The target is N-acylneuraminate cytidylyltransferase from Pseudomonadota, an enzyme that activates sialic acid by coupling it to CMP. The site is a largely helical stretch near the C terminus of the sequence shown, with both nonpolar and acidic side chains.

Target sequence: MRVLALIPARGGSKGFPGKNLALMAGRPLLDWTIQAALACPAVSRTVLSTDDAAIAEAGRLAGAETPFLRPAALAEDATPALPVIVHAIETLAAEGDVFDAVAYLQPTSPLRAAADIARAIALMTQTGADTIVSVVPVPHPFSPTSLMQETSDGRLEFCAPPEARRFRRQDKERLFARNGPAILLSRTATLMGGELYGPHIRALPMHAFRSIDIDTAEDLMLAEAVFPLAAATLAGERA

The binder is a helical miniprotein of 74 residues.

Starting sequence: SKEEKELMEALEKLGIYFLDIMREKIRGRKKFSVDDLTEEELEEIAERLIEKGVPEKDVRIVMDFIRKRIREKR

Modelled complex:
Amino acid sequence: MRVLALIPARGGSKGFPGKNLALMAGRPLLDWTIQAALACPAVSRTVLSTDDAAIAEAGRLAGAETPFLRPAALAEDATPALPVIVHAIETLAAEGDVFDAVAYLQPTSPLRAAADIARAIALMTQTGADTIVSVVPVPHPFSPTSLMQETSDGRLEFCAPPEARRFRRQDKERLFARNGPAILLSRTATLMGGELYGPHIRALPMHAFRSIDIDTAEDLMLAEAVFPLAAATLAGERA
Amino acid sequence: SKEEKELMEALEKLGIYFLDIMREKIRGRKKFSVDDLTEEELEEIAERLIEKGVPEKDVRIVMDFIRKRIREKR
Repeated sequence: MRVLALIPARGGSKGFPGKNLALMAGRPLLDWTIQAALACPAVSRTVLSTDDAAIAEAGRLAGAETPFLRPAALAEDATPALPVIVHAIETLAAEGDVFDAVAYLQPTSPLRAAADIARAIALMTQTGADTIVSVVPVPHPFSPTSLMQETSDGRLEFCAPPEARRFRRQDKERLFARNGPAILLSRTATLMGGELYGPHIRALPMHAFRSIDIDTAEDLMLAEAVFPLAAATLAGERA
Repeated sequence: SKEEKELMEALEKLGIYFLDIMREKIRGRKKFSVDDLTEEELEEIAERLIEKGVPEKDVRIVMDFIRKRIREKR
């Protein structure tokens, strides 16, 4: 199976300016994701999609390919992921390179490892899934049927509608939340058909310490604070 | 190794509870790592994790790992 690792990194992050180049444990966030992809033998090419020349240069120095610059129209705050992925697929296909699947690897999941990417690709092959998505387990107190939200006037309301609010602690359903996702692996046919997620989706569970999604400076500080423990979660997960 | 697998399993049990505690510890600080925790902070964290329902065995495994890291970094 020929897999494209596609790393999206636009220059105009409003919630955390310069986020993709901010340092975590001495290395830019972008560099962690590039190195994870490059260290995965099952990845055929590692391509950076950015509209920003400084990010493109940083990615090139880290070893990613930058065969194109992302069009400005696809680098706006509201730009969905799918058009960005389709643009990369089509641009590389016009150069004669096609892929069976795309691993969409956001730089804001810097602690996702090469082993996680390799597991995702293996799982897709083993199950015939259209999509593999990285997730963390959700404890039952955090299930959709247990969640409540506070209104602006301080009252509590259930998040789930009344007919779905069954407090079934005996139910052994495994619940997951996407961890960014740190890894979204979808078949090229699914993506070119207009969907990020195909009809057959499989979960890739990841340790919570490798699942930190960086949206704020506080998230970055947390990732750096627990970095030694995140590294320890890879014990026994050798290639 | 058996010890590495035990640590990995213990880290999984700590999960989001440990991350929530660490978010509190990093507030108001510019740079912080688990390697900077004091023995008093480690004891506090351990008690909070046990109160959340994390098995005491798993809490001890992780706290001892952090203690070892702190000693080896000095």

At the start, binder helix 1 lies along the site, while the following loop and helix 3 meet the target between A225 and A232. Throughout, residues numbered up to 74 belong to the binder, and those above 100 to the target. Each mutant is built on and compared with the running best, initially the starting design. All structures and changes in binding come from computation, not measurement.

## Mutant 1: V34M/D35Y

After V34M/D35Y, the predicted affinity for the target is about the same. In the binder loop, V34 makes a backbone-to-backbone hydrogen bond with target A225 and rests against P228 and L229. M34 still contacts A225 and L229 but lacks that bond, while Y35 lies against P228, which D35 only grazed. Contacts elsewhere are both gained and lost, so the changes may cancel. The starting design remains the running best.

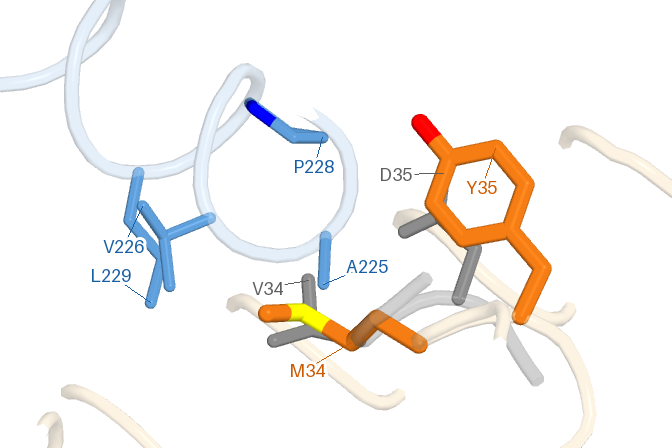
V34M/D35Y near target A225, V226, P228 and L229, with old side chains in gray, new ones in orange and target residues in blue. Each close-up shows one of several predicted models, with close polar atoms joined by dashes; the description keeps to bonds found in a majority of the models.

## Mutant 2: L11I/F18R/R23K

Carrying L11I/F18R/R23K, the binder is predicted to bind far worse than the running best. Before the change, L11 and F18 both contact target F209 and L229, and R23 forms salt bridges with E218 and D219. The mutant cannot be placed reliably on the target, so its contacts are unknown. A charged arginine among nonpolar residues at position 18 is a plausible cause, but no substitution is isolated. All three are discarded.

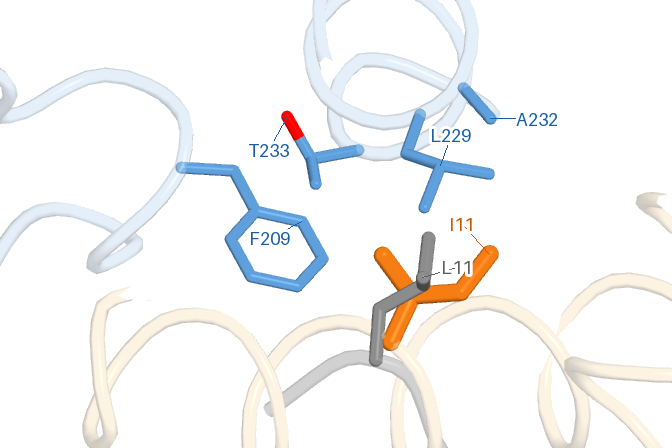
L11I, laid onto the earlier design's pose, with target F209, L229, A232 and T233.

## Mutant 3: L7Q

L7Q is predicted to make the binder a looser one than the running best. L7, in helix 1, only brushes target A232, and Q7 has no persistent target contact. So small a change explains little, although a polar amide may suit this edge of the interface less well than leucine. L7 is retained.

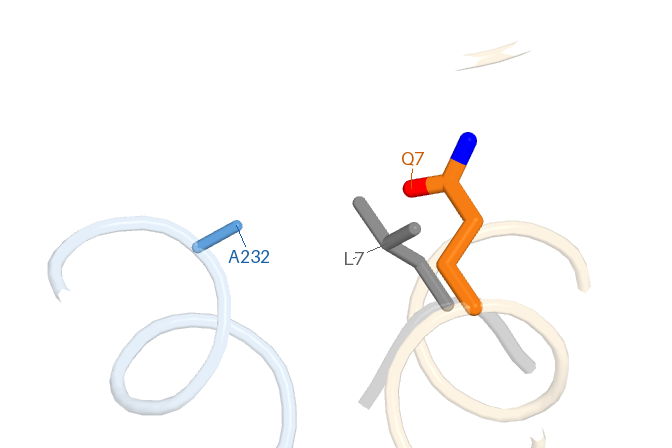
L7Q beside target A232.

## Mutant 4: R23S

Relative to the running best, R23S is predicted to be beneficial for binding the target. R23, in helix 1, pairs with target E218 and D219 and leans on L222. Serine gives up both salt bridges and scarcely reaches L222, while L7 closes in on A232. These contacts do not readily explain the gain, though exposed salt bridges often contribute little because their charges are already well solvated. The R23S mutant becomes the running best.

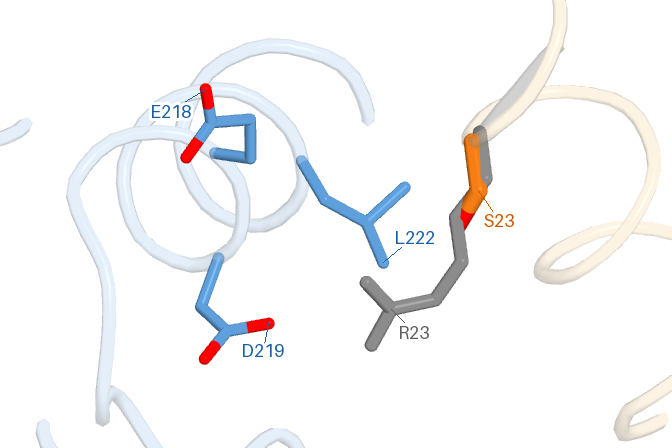
R23S with target E218, D219 and L222.

## Mutant 5: E4W/L11I

Computed affinity after E4W/L11I stands far below that of the running best. W4 keeps the contact of E4 with target A235, adds G236 and hydrogen bonds to the A232 backbone. I11 meets F209, L229 and T233, as L11 did. Between them, however, L7 loses A232, and M8 loses G236 and E237. The bulky indole or the β-branched isoleucine may unseat this end of helix 1. Neither is kept.

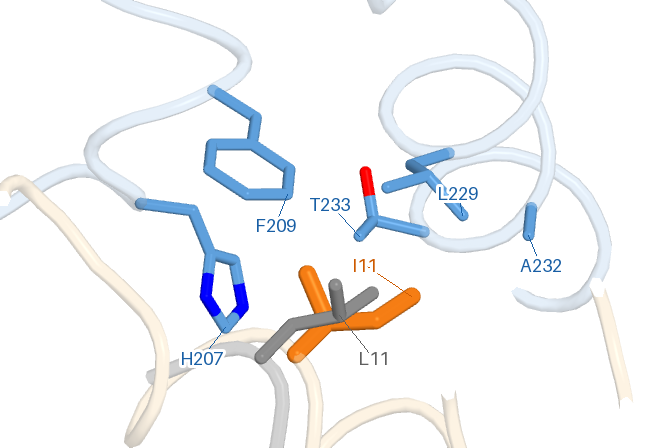
L11I among target H207, F209, L229, A232 and T233.

## Mutant 6: S23N/D35P

After S23N/D35P, the modelled affinity is much lower. N23 contacts target L222 more fully than serine, whereas P35 loses the marginal contact of D35 with P228. The neighboring V34 also loses its backbone hydrogen bond to A225. Proline restricts the backbone and may distort the loop, but its effect cannot be separated from that of S23N. The running best is unchanged.

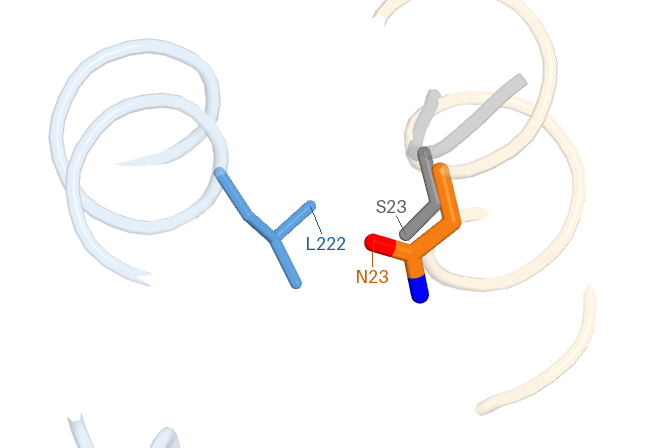
S23N next to target L222.

## Mutant 7: S1D/K5E

Carrying S1D/K5E, the binder is expected to bind worse than the running best. S1 and K5 make only glancing contacts with target A239, and K5 also with G236. Neither replacement holds a steady contact, and L7 slips off A232. The added negative charge may be unfavorable near an acidic site, although the contacts alone do not establish this. Both substitutions are dropped.

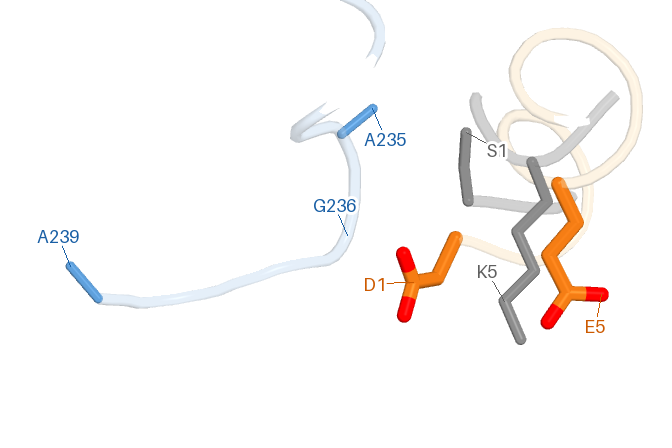
S1D/K5E with target A235, G236 and A239.

## Mutant 8: I16M

By prediction, I16M makes the binder looser than the running best. I16, in helix 1, lies just within reach of target F142, and M16 instead skims A208. Elsewhere, L11 gains a backbone hydrogen bond to H207 and a contact with A232, while M8 loses E237. This exchange offers no clear reason for the decline. I16 stays.

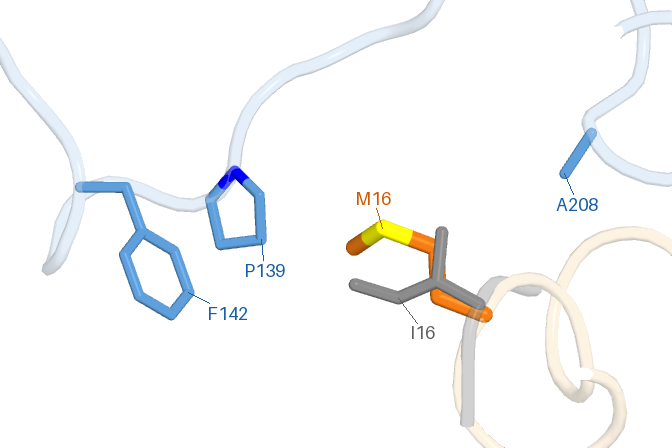
I16M with target P139, F142 and A208.

## Mutant 9: F65I

F65I is predicted to be strongly detrimental to binding, relative to the running best. From helix 3, the F65 ring covers target L229 and A232, whereas the smaller isoleucine hardly reaches L229. In helix 1, E4 loses A235, and M8 loses G236 and E237. As a single substitution, this mutant suggests that the ring fills space that isoleucine cannot, and perhaps supports the placement of helix 1. F65 is retained.

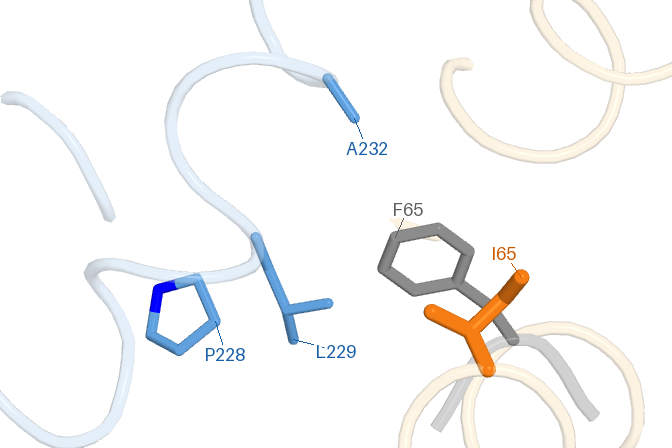
F65I facing target P228, L229 and A232.

## Mutant 10: E4S/L7Q/F18Y

Predicted affinity after E4S/L7Q/F18Y falls far below that of the running best. S4 no longer holds target A235, and Q7 keeps only a trace of the contact with A232. Y18 retains F209 and L229 and adds V226, but brings a hydroxyl into nonpolar surroundings. The bond between V34 and A225 is also lost. L7Q was unfavorable alone and probably contributes, while the share of the others is unknown. None is carried forward.

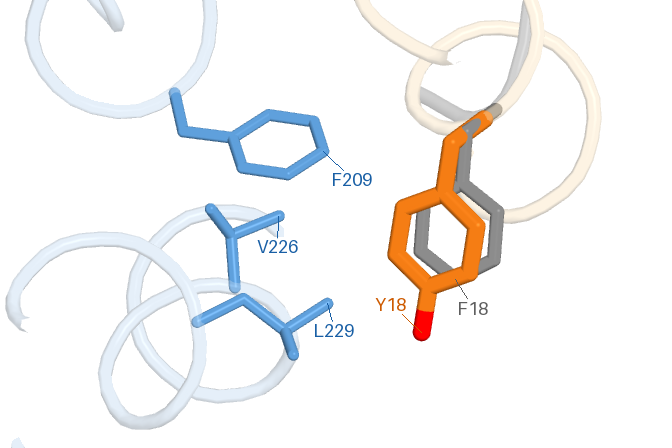
F18Y with target F209, V226 and L229.

## Mutant 11: R69D

After R69D, the computed affinity for the target is lower. The long R69 side chain extends from helix 3 to target P228, which aspartate only just touches. Other contacts shift in both directions, including the loss of M22 from V226. Shorter reach, or negative charge near an acidic surface, could account for the result. R69 is kept.

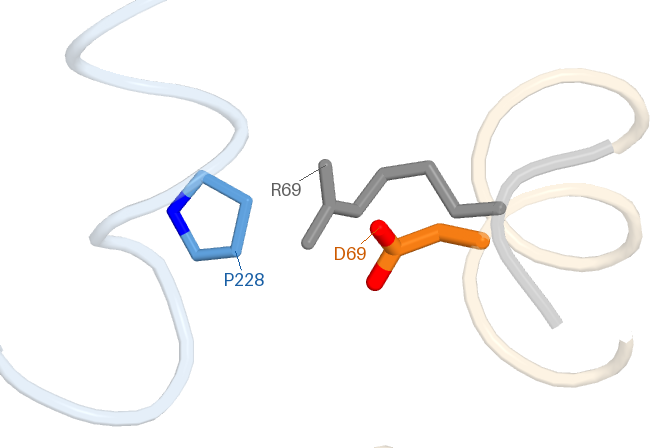
R69D beside target P228.

## Mutant 12: M8L/I26M/S33F

Carrying M8L/I26M/S33F, the binder is modelled as binding much worse than the running best. M8 spans target H207, T233, G236 and E237, of which L8 retains only T233. M26 keeps M221 and L222 but not E218. F33 gains E224, while the adjacent V34 loses L229. Reduced coverage at position 8 is one possible cause among the three substitutions, and all are discarded.

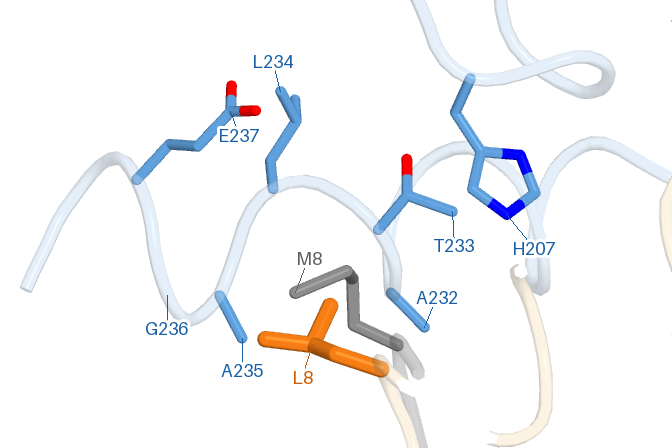
M8L with target H207 and the stretch from A232 to E237.

## Mutant 13: L11V/F32L

L11V/F32L is expected to give a far looser binder than the running best. V11 still meets target F209 and T233 but falls short of L229. V34 also loses L229, although V62 gains it. Position 32 remains in light contact with M221, E224 and A225. The contacts point toward the shortened side chain at position 11, but F32L could instead affect the binder's own fold. Neither is adopted.

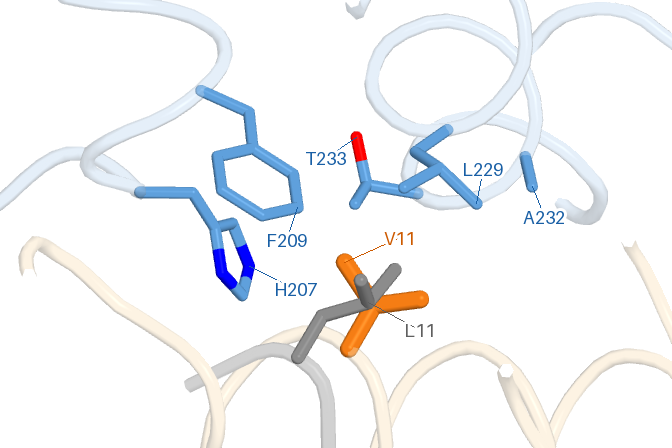
L11V among target H207, F209, L229, A232 and T233.

## Mutant 14: M8Y/L19F

Relative to the running best, M8Y/L19F is computed to be beneficial for binding. Y8 preserves the contacts of methionine with target H207, T233, G236 and E237 and adds a backbone hydrogen bond to H207. F19 stays against A208, F209 and I212 and exchanges V226 for L222. The aromatic rings may fill these surfaces better, outweighing contacts lost by L7, L11 and M22, though neither can be credited alone. Both join R23S in the running best.

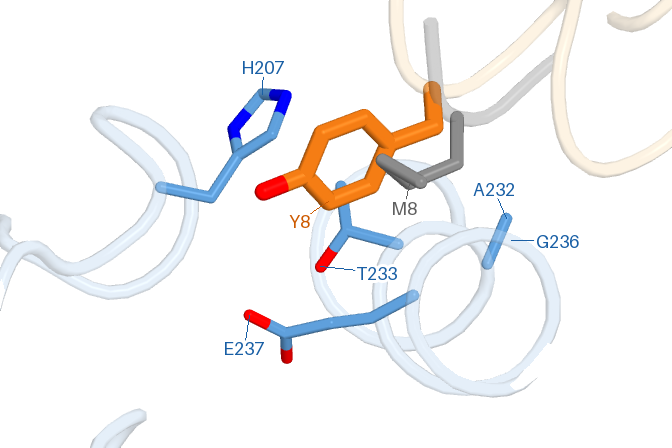
M8Y with target H207, A232, T233, G236 and E237.

## Mutant 15: E4A/G15A/S23R

Predicted affinity after E4A/G15A/S23R stands above that of the running best. A4 keeps the contact with target A235 without a negative charge. A15 sets a methyl group against F209, which glycine hardly touched, and alanine generally stabilizes a helix. R23 restores the salt bridges with E218 and D219 and the fuller contact with L222. New hydrogen bonds also link Y8 to E237, and E12 to H207 and the A208 backbone.

Because removing R23 was favorable earlier, its return may either suit the altered helix or be a cost that the other substitutions outweigh. All three are carried forward.

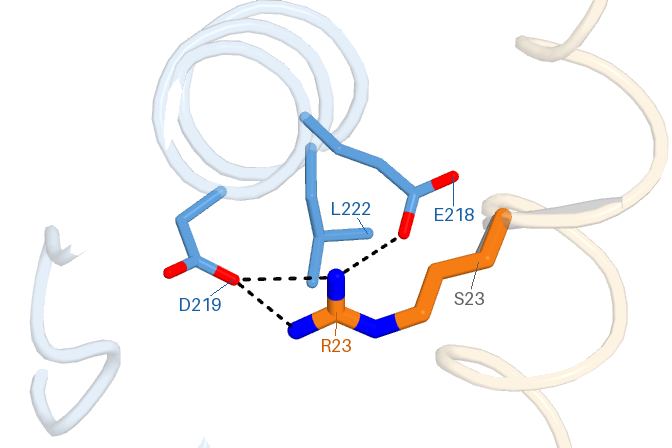
S23R with target E218, D219 and L222.

## Mutant 16: L11T/F19K/R23N

After L11T/F19K/R23N, the expected affinity is far lower. T11 hydrogen bonds to target H207 and keeps F209, but loses L229. K19 gives up A208 and V226 and brings a charge toward F209, I212 and L222. N23 retains L222 without the salt bridges, and Y8 and E12 each lose a hydrogen bond to H207. Polar groups on the nonpolar face of helix 1 are a likely burden, although the individual effects are unresolved. The mutant is discarded.

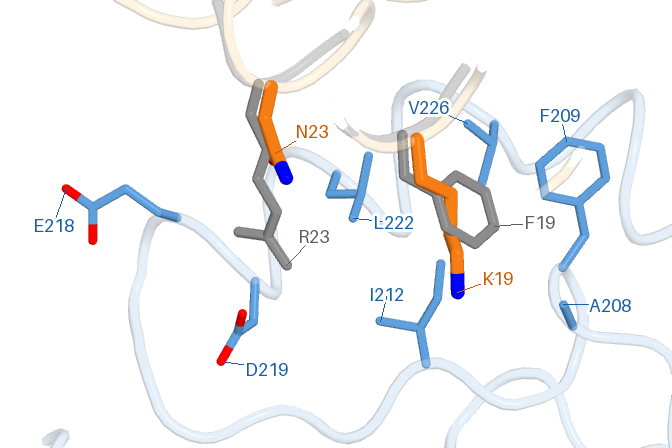
F19K/R23N with target A208, F209, I212, E218, D219, L222 and V226.

## Final design

The best design overall is mutant 15, which is predicted to bind far better than the start and has a confidently modelled interface. Its net substitutions are E4A/M8Y/G15A/L19F, since position 23 has returned to arginine.

Final sequence: SKEAKELYEALEKLAIYFFDIMREKIRGRKKFSVDDLTEEELEEIAERLIEKGVPEKDVRIVMDFIRKRIREKR

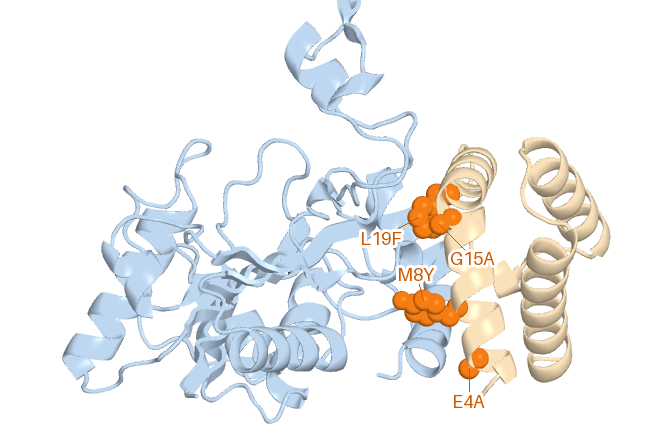
The final complex, with the target in pale blue, the binder in pale orange and the side chains that differ from the start as orange spheres.

## What this target wants from a binder

The predictions favor a continuous nonpolar face over target F209, I212, L222, V226 and L229. Binder helix 1 supplies most of it: L11, L14, A15, F18 and F19 surround F209, and M22 and I26 continue across L222. L11 and F18 also meet L229, together with V34 from the loop and F65 and I66 from helix 3. The evidence for a large ring at position 65 is the most direct. The preferences for leucine at 11, alanine at 15 and phenylalanine at 18 and 19 are inferred from combined substitutions.

Around this core, the favored design has tyrosine at position 8 spanning target H207 and E237, E12 hydrogen bonding to H207 and A208, and the V34 backbone bonding to A225. Single substitutions favor leucine over glutamine at 7, isoleucine over methionine at 16 and arginine over aspartate at 69. R23 and R27 pair with the acidic edge around target E218, but the salt bridges of R23 are not essential to predicted binding.

The predictions argue against mutants that place polar or charged groups at 11, 18 or 19, β-branched residues at 11, proline at 35, or added negative charge at 1, 5 and 69, although most of these changes appear only in combination. Added contacts at the rim do not by themselves signal better predicted binding, and are best sought with the nonpolar core intact.